Student: A tryptophan in a helix near the target's C-terminus stands out at this site. What surrounds it?

The target is an ArsR family transcriptional regulator: MPLEFSSSDETPGLERVVGVLDDAACREIIAVLEAPKTVSDIADAADLPLSTTYRKLDRLTEAGLVEETVGVRQGRHTKSRYVATFDRIGICLDEERTFRIDVDQSQAQSLGGWANAIRKL

The starting binder is a nanobody: EVQLLESGGGLVQPGGSLRLSCAASGFLFRNSPMSWVRQAPGKGPEWVSGFNGNNGSTYYADSVKGRFTISRDNSKNTLYLQMNSLRAEDTAVYYCAKIIFVRNSGGEFSYRGQGTLVTVSS

Co-folded model of the target and the binder:
């Protein structure tokens, strides 16, 4: 039996990413995520109902464009915050004429970005 | 819950090789930027290598470039560090880290494991 199971599943990646970019609420959520925000702060900034905001964040997370973080401070949990995990999306036609999506973040493409990231460890 | 478990450390002579492994769980491994960080006795953490989760690009500190190779196996949720031509100055506790980049730099979020000790000694 096939064992090809991927949590990030490359095959529906094009449809998931294009689908969320075609969604105005998803785009608005992305627009307000210039810094980490809680769900309620996102809902307020994007002028969306809270239930809608949860659903759109789930779609954005499945598309790999947003990630939930949990803070621990002195043994206590802080409220979850969401961050946008990209600043560039590329769509290209590869040599086999199949569409490929690249989701990039500039800090992850420079030595300076990596060095700065570990200073908070 | 994010969990990272490093293994493969040990005692090795200069010029030798080791392969470190990091078993990961609790997050979308395929898309996550991952890093190896080391901390030598009495020193602060030093970045060693990074793996861009989305496009597979790899990055290395100058001190290890050409000697170390980062890689990953998404089917096993495992990150690797192949270390060749080891030197005494590579002696450190090596940590696997999951990195979340945030644009304003002051808010990078990261998780790391307990580490695995690498000792390079005659």
């Amino acid at each position: 039996m096939p064992l090809e199971f991927s949590s990030s599943d490359e095959t529906p990646g094009l449809e998931r990413v294009v689908g969320v970019l075609d969604d105005a609420a998803c785009r608005e959520i992305i627009a307000v995520l210039e810094a980490p925000k809680t769900v309620s702060d996102i809902a307020d900034a994007a002028d969306l109902p809270l239930s809608t905001t949860y659903r759109k964040l789930d779609r954005l997370t499945e598309a790999g464009l947003v990630e939930e973080t949990v803070g621990v401070r002195q043994g206590r949990h802080t409220k979850s915050r969401y961050v946008a995990t990209f600043d560039r999306i590329g769509i290209c036609l590869d040599e086999e004429r199949t569409f490929r999506i690249d989701v990039d973040q500039s800090q992850a493409q420079s030595l300076g970005g990596w060095a700065n990231a570990i200073r908070k460890l | 819950e994010v969990q990272l478990l490093e293994s493969g450390g040990g005692l090795v002579q200069p010029g030798g090789s080791l392969r470190l492994s990091c078993a990961a769980s609790g997050f979308l491994f395929r898309n996550s930027p991952m890093s190896w960080v080391r901390q030598a006795p009495g020193k602060g953490p030093e970045w060693v290598s990074g793996f861009n989760g989305n496009n597979g690009s790899t990055y290395y500190a100058d001190s290890v470039k050409g000697r170390f190779t980062i890689s990953r196996d998404n089917s096993k949720n495992t990150l690797y560090l192949q270390m060749n031509s080891l030197r005494a100055e590579d002696t450190a506790v090596y940590y696997c880290a999951k990195i979340i980049f945030v644009r304003n730099s002051g808010g990078e979020f990261s998780y790391r494991g307990q580490g695995t000790l690498v000792t390079v000694s005659s």

Tutor: That is target W114, surrounded by binder P33, S35, W47, Y59, I99 and F101. Numbering is sequential along each chain, with no antibody scheme. All the complexes are models, and the binding outcomes are predicted from them rather than measured.

Student: The first round is V102L, in CDR3, where the valine's backbone hydrogen-bonds to target Q107.

Tutor: Computed binding is about level, so the parent sequence stays. Leucine keeps that bond and reaches target P36 and V83, apparently to little benefit.

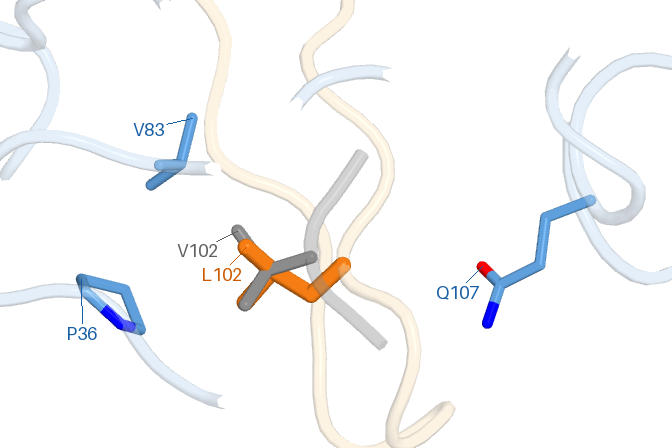
V102L near target P36, V83 and Q107, with the old side chain gray, the new one orange and target residues blue. In every panel, a dashed line is a polar contact in that particular model; some don't hold up in repeat predictions, and the text doesn't count them.

Student: What about R103E? The arginine forms a salt bridge with target D87.

Tutor: It is a predicted loss, with no reliable placement of the binder. Glutamate probably repels the aspartate that arginine attracts.

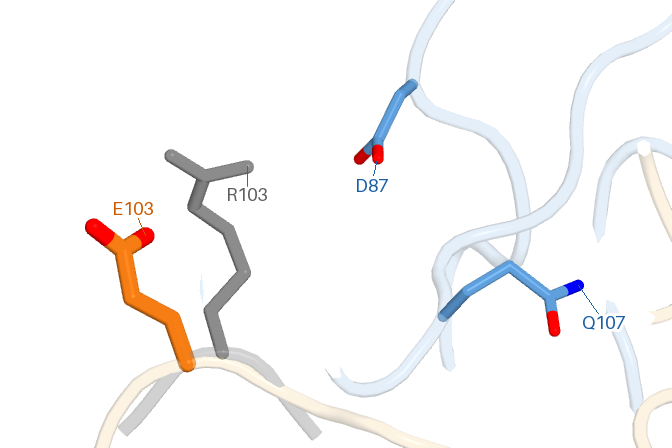
R103E near target D87 and Q107.

Student: Binder F101 lies against target Q107, A108, G113 and W114. How does F101Y fare?

Tutor: The calculation strongly disfavors it, and the binding arrangement is uncertain. The added hydroxyl may fit poorly in this snug space.

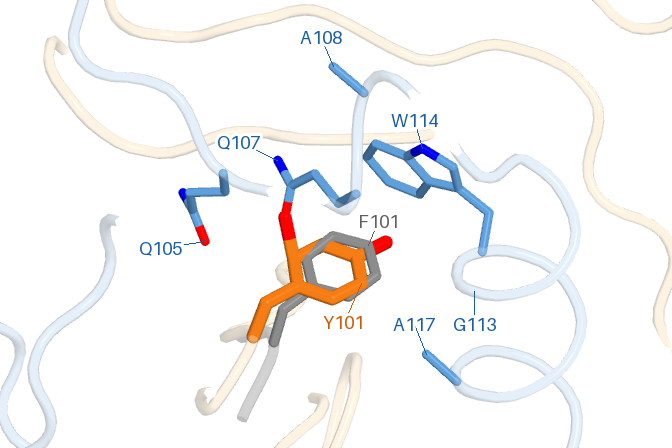
F101Y among target Q107, A108, G113 and W114.

Student: And E108A, where the binder's glutamate rests on target A117?

Tutor: Computed binding goes up sharply, and this becomes the parent sequence. Alanine still touches target A117, while binder L28 meets target E62, and binder R103 gains packing and a backbone-to-backbone hydrogen bond with target A84. Removing a charge from beside a nonpolar surface may let CDR3 settle better.

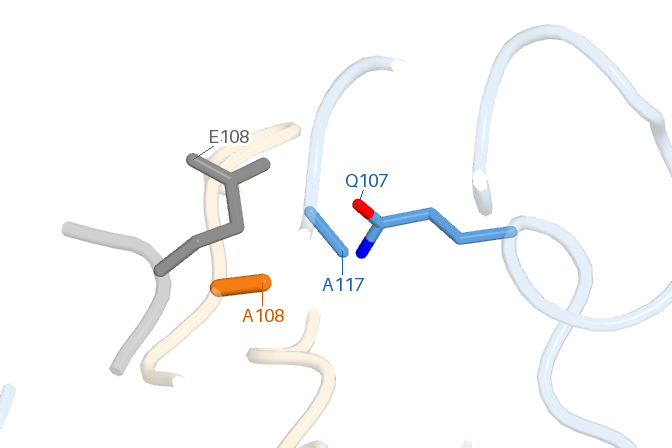
E108A near target Q107 and A117.

Student: Binder F101 now touches target A117 as well. What does F101L do?

Tutor: It brings a large predicted loss, and the model finds no dependable pose. Leucine is hydrophobic too, so the ring's size and flatness probably matter.

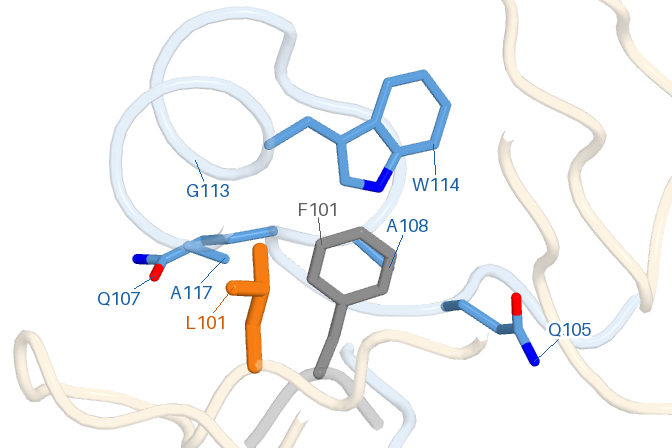
F101L among target Q107, A108, G113, W114 and A117.

Student: Binder R103 now contacts target A84 and F86 and hydrogen-bonds to their backbones and that of D87. What about R103K?

Tutor: That mutation is computed to be unfavorable. Lysine only grazes those residues, suggesting that positive charge alone cannot replace arginine's broad, hydrogen-bonding guanidinium group.

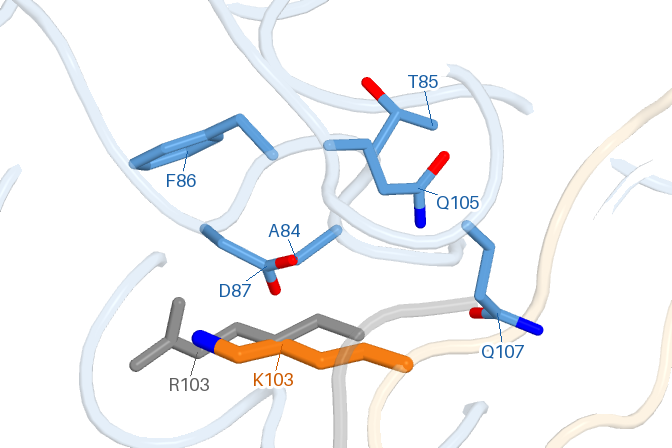
R103K near target A84, F86 and D87.

Student: In CDR2, F51 has only marginal contact with target W114. How does F51I come out?

Tutor: It is predicted to impair binding greatly. Isoleucine's contact is just as marginal, so direct packing doesn't explain it. Binder L28 loses target E62, and binder N54 loses its hydrogen bond to target V103, so the phenylalanine may support the binder's loops from within.

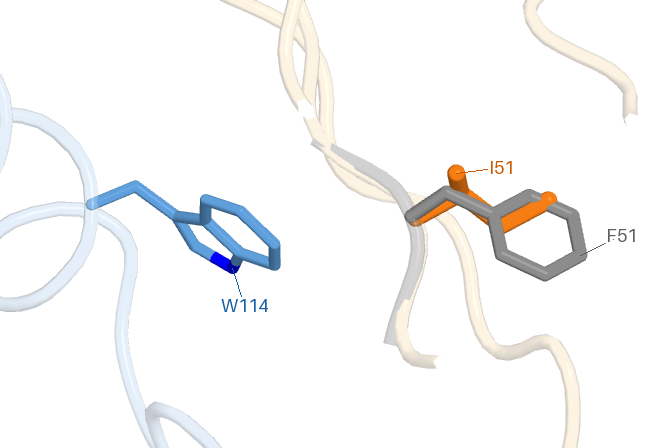
F51I near target W114, with the old binder laid onto the new pose.

Student: Back in CDR3, F109 leans on target T69. What happens with F109L?

Tutor: Computed binding goes down. Leucine still meets target T69, but contacts rearrange elsewhere, including binder V102 losing target V83. The ring may help position the loop.

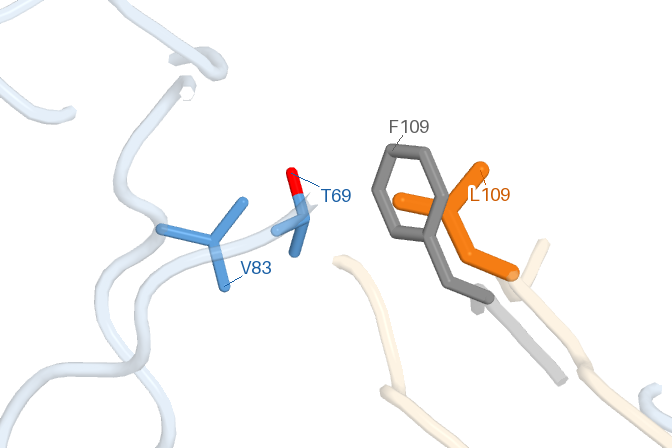
F109L near target T69 and V83.

Student: What about F101T, replacing the ring that sits against target W114 and its neighbors?

Tutor: It is computed to be highly unfavorable, with no trustworthy pose. Small, polar threonine probably leaves that space unfilled.

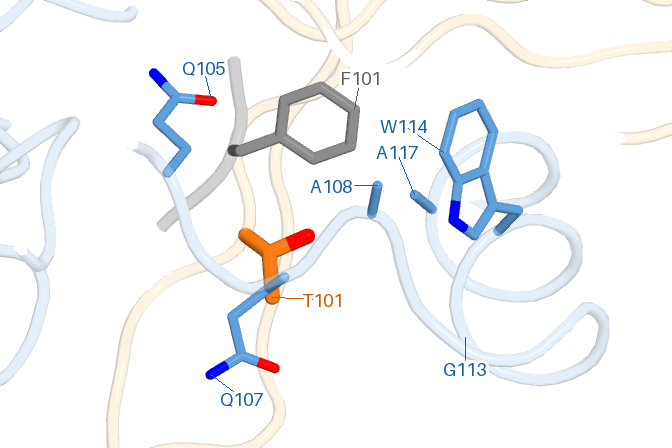
F101T among target Q107, A108, G113, W114 and A117.

Student: In CDR1, M34 only brushes target W114. Does M34I matter?

Tutor: The calculation disfavors it. Isoleucine brushes the same residue, and the contacts offer no explanation. This position usually faces the nanobody's core, where a branched side chain might fit differently.

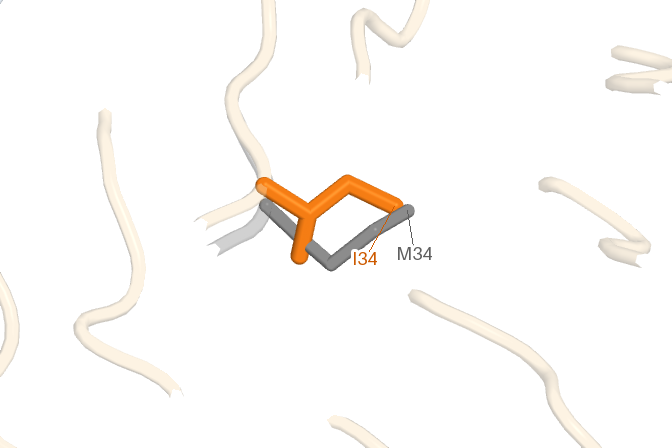
M34I, with no target residue close enough to be drawn.

Student: This round puts F101Y on the parent sequence carrying E108A, where the ring touches target Q107, A108, G113, W114 and A117.

Tutor: The predicted loss is again large. Tyrosine contacts target S106, Q107, A108 and A117, but no longer G113 or W114. Accommodating the hydroxyl seems to draw the ring away from the tryptophan.

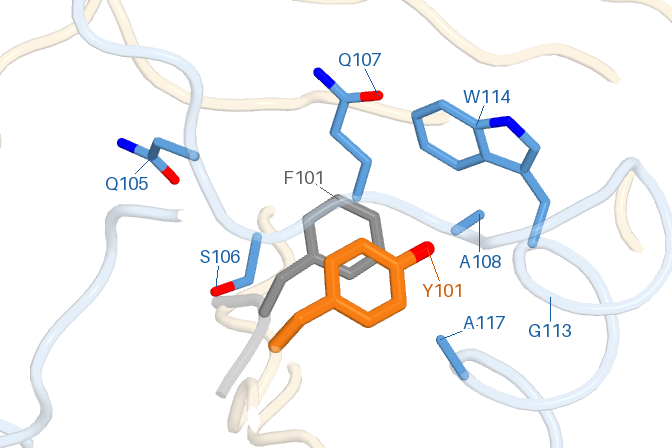
F101Y among target S106, Q107, A108, G113, W114 and A117.

Student: And F51T, at the binder phenylalanine that scarcely reaches target W114?

Tutor: Computed binding goes down, though less than with isoleucine. Threonine hardly touches the tryptophan either, but the pose shifts, and binder V37 loses target I118 as other contacts form. Both replacements fit a structural role for the ring, although the contacts don't explain their order.

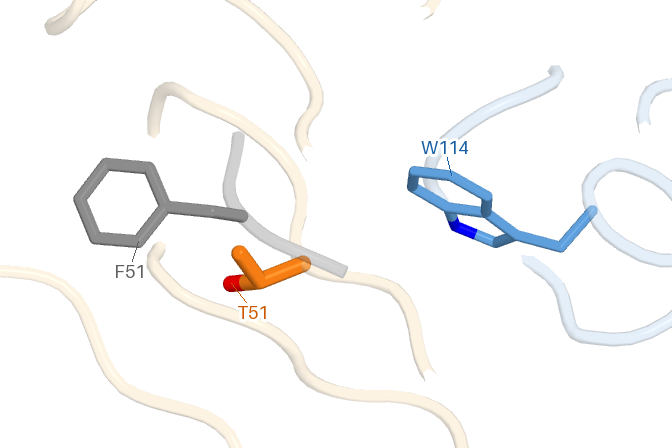
F51T near target W114.

Student: Binder N54 rests against target V103 and hydrogen-bonds to its backbone. What does N54S do?

Tutor: It is strongly disfavored by the calculation. Serine only skims target V103 and D104, and is probably too short to hold this edge of the interface.

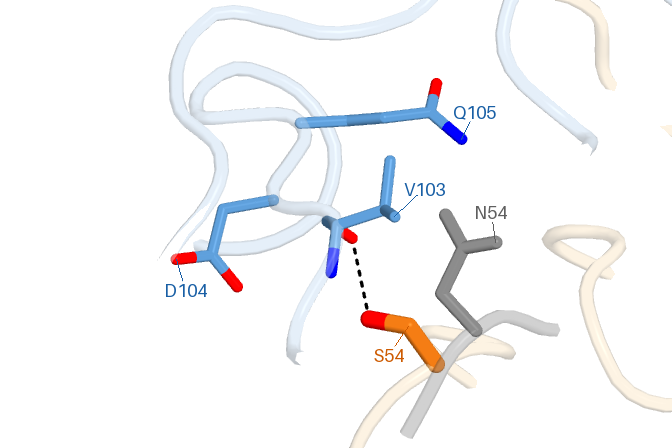
N54S near target V103, D104 and Q105.

Student: Binder Y59 touches target A108, Q109 and W114, with a hydrogen bond to that alanine's backbone. How about Y59L?

Tutor: It is a predicted gain and joins the parent sequence. Leucine gives up the hydrogen bond and lies against target Q109 and S110, while the backbone of binder N104 gains a bond to target D87. A smaller nonpolar side chain may let this stretch of the target sit more comfortably.

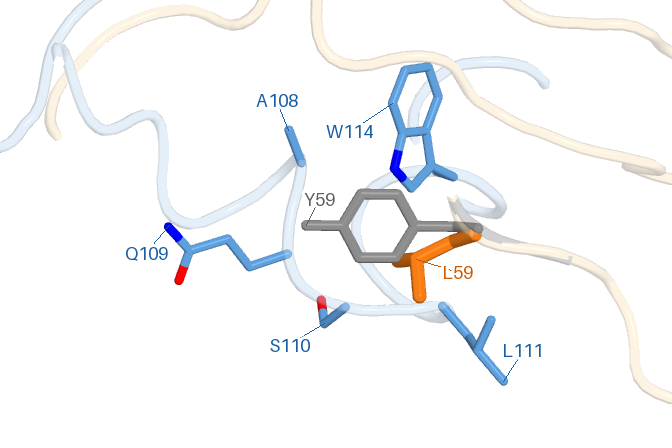
Y59L near target A108, Q109, S110 and W114.

Student: In this parent sequence, binder N54 simply touches target V103. What happens with N54Q?

Tutor: The mutation is predicted to improve binding and is carried forward. Glutamine keeps that contact and hydrogen-bonds to the backbone of target G64. Binder R30 gains a salt bridge with target E62, and the backbone of binder A108 bonds to target K120, though two other CDR3 backbone bonds disappear. Taken with serine, this suggests that reach matters here.

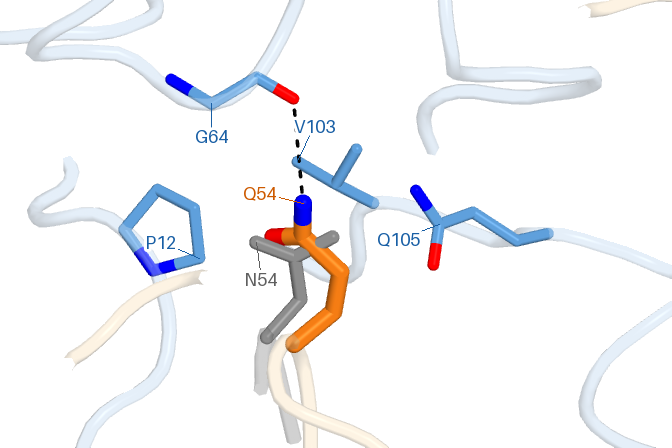
N54Q near target G64 and V103.

Student: Next door, binder G53 has no consistent target contact. What about G53E?

Tutor: It is computed to be unfavorable, so glycine stays. Glutamate finds no steady partner, and hydrogen bonds from binder R30 to target E62 and from binder A108 to target K120 are lost. The loop may need glycine's flexibility, or nearby target D9 and E10 may repel the new charge.

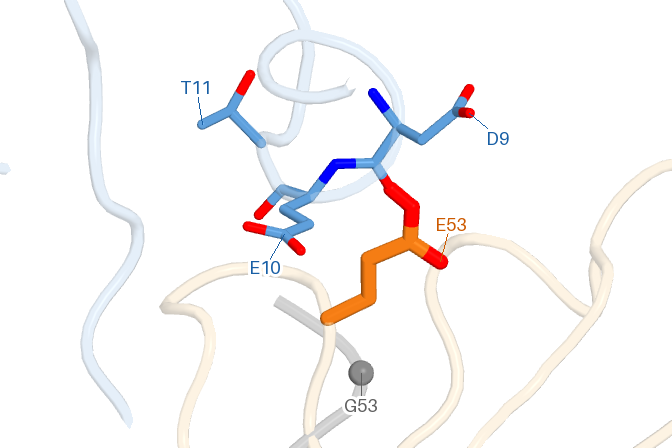
G53E near target D9, E10 and T11.

Student: Which design ranks highest overall?

Tutor: E108A/Y59L/N54Q, a large predicted gain over the start.

Its sequence is: EVQLLESGGGLVQPGGSLRLSCAASGFLFRNSPMSWVRQAPGKGPEWVSGFNGQNGSTLYADSVKGRFTISRDNSKNTLYLQMNSLRAEDTAVYYCAKIIFVRNSGGAFSYRGQGTLVTVSS

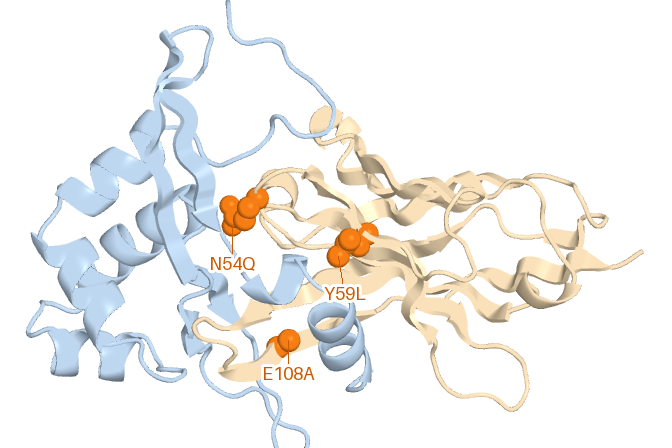
The whole final complex, with the target pale blue, the binder pale orange and the E108A/Y59L/N54Q side chains as orange spheres.

Student: So what does this target want from a binder?

Tutor: The predictions favor a largely nonpolar cradle for target L111, W114, A117 and I118, built from binder P33, S35, V37, W47, I99 and F101. At binder position 101, phenylalanine is strongly preferred to tyrosine, leucine or threonine. Binder position 108, facing target A117, does much better with small, neutral alanine than with glutamate.

Around that core, they favor polar side chains that reach the target's backbone: arginine at binder 103 for target F86 and D87, and glutamine at binder 54 for target G64. Leucine suits binder 59, along target Q109 to L111.

They argue against lysine or glutamate at binder 103 and serine at 54. They also favor keeping binder F109, M34, F51 and G53, even though the last three make little or no contact with the target.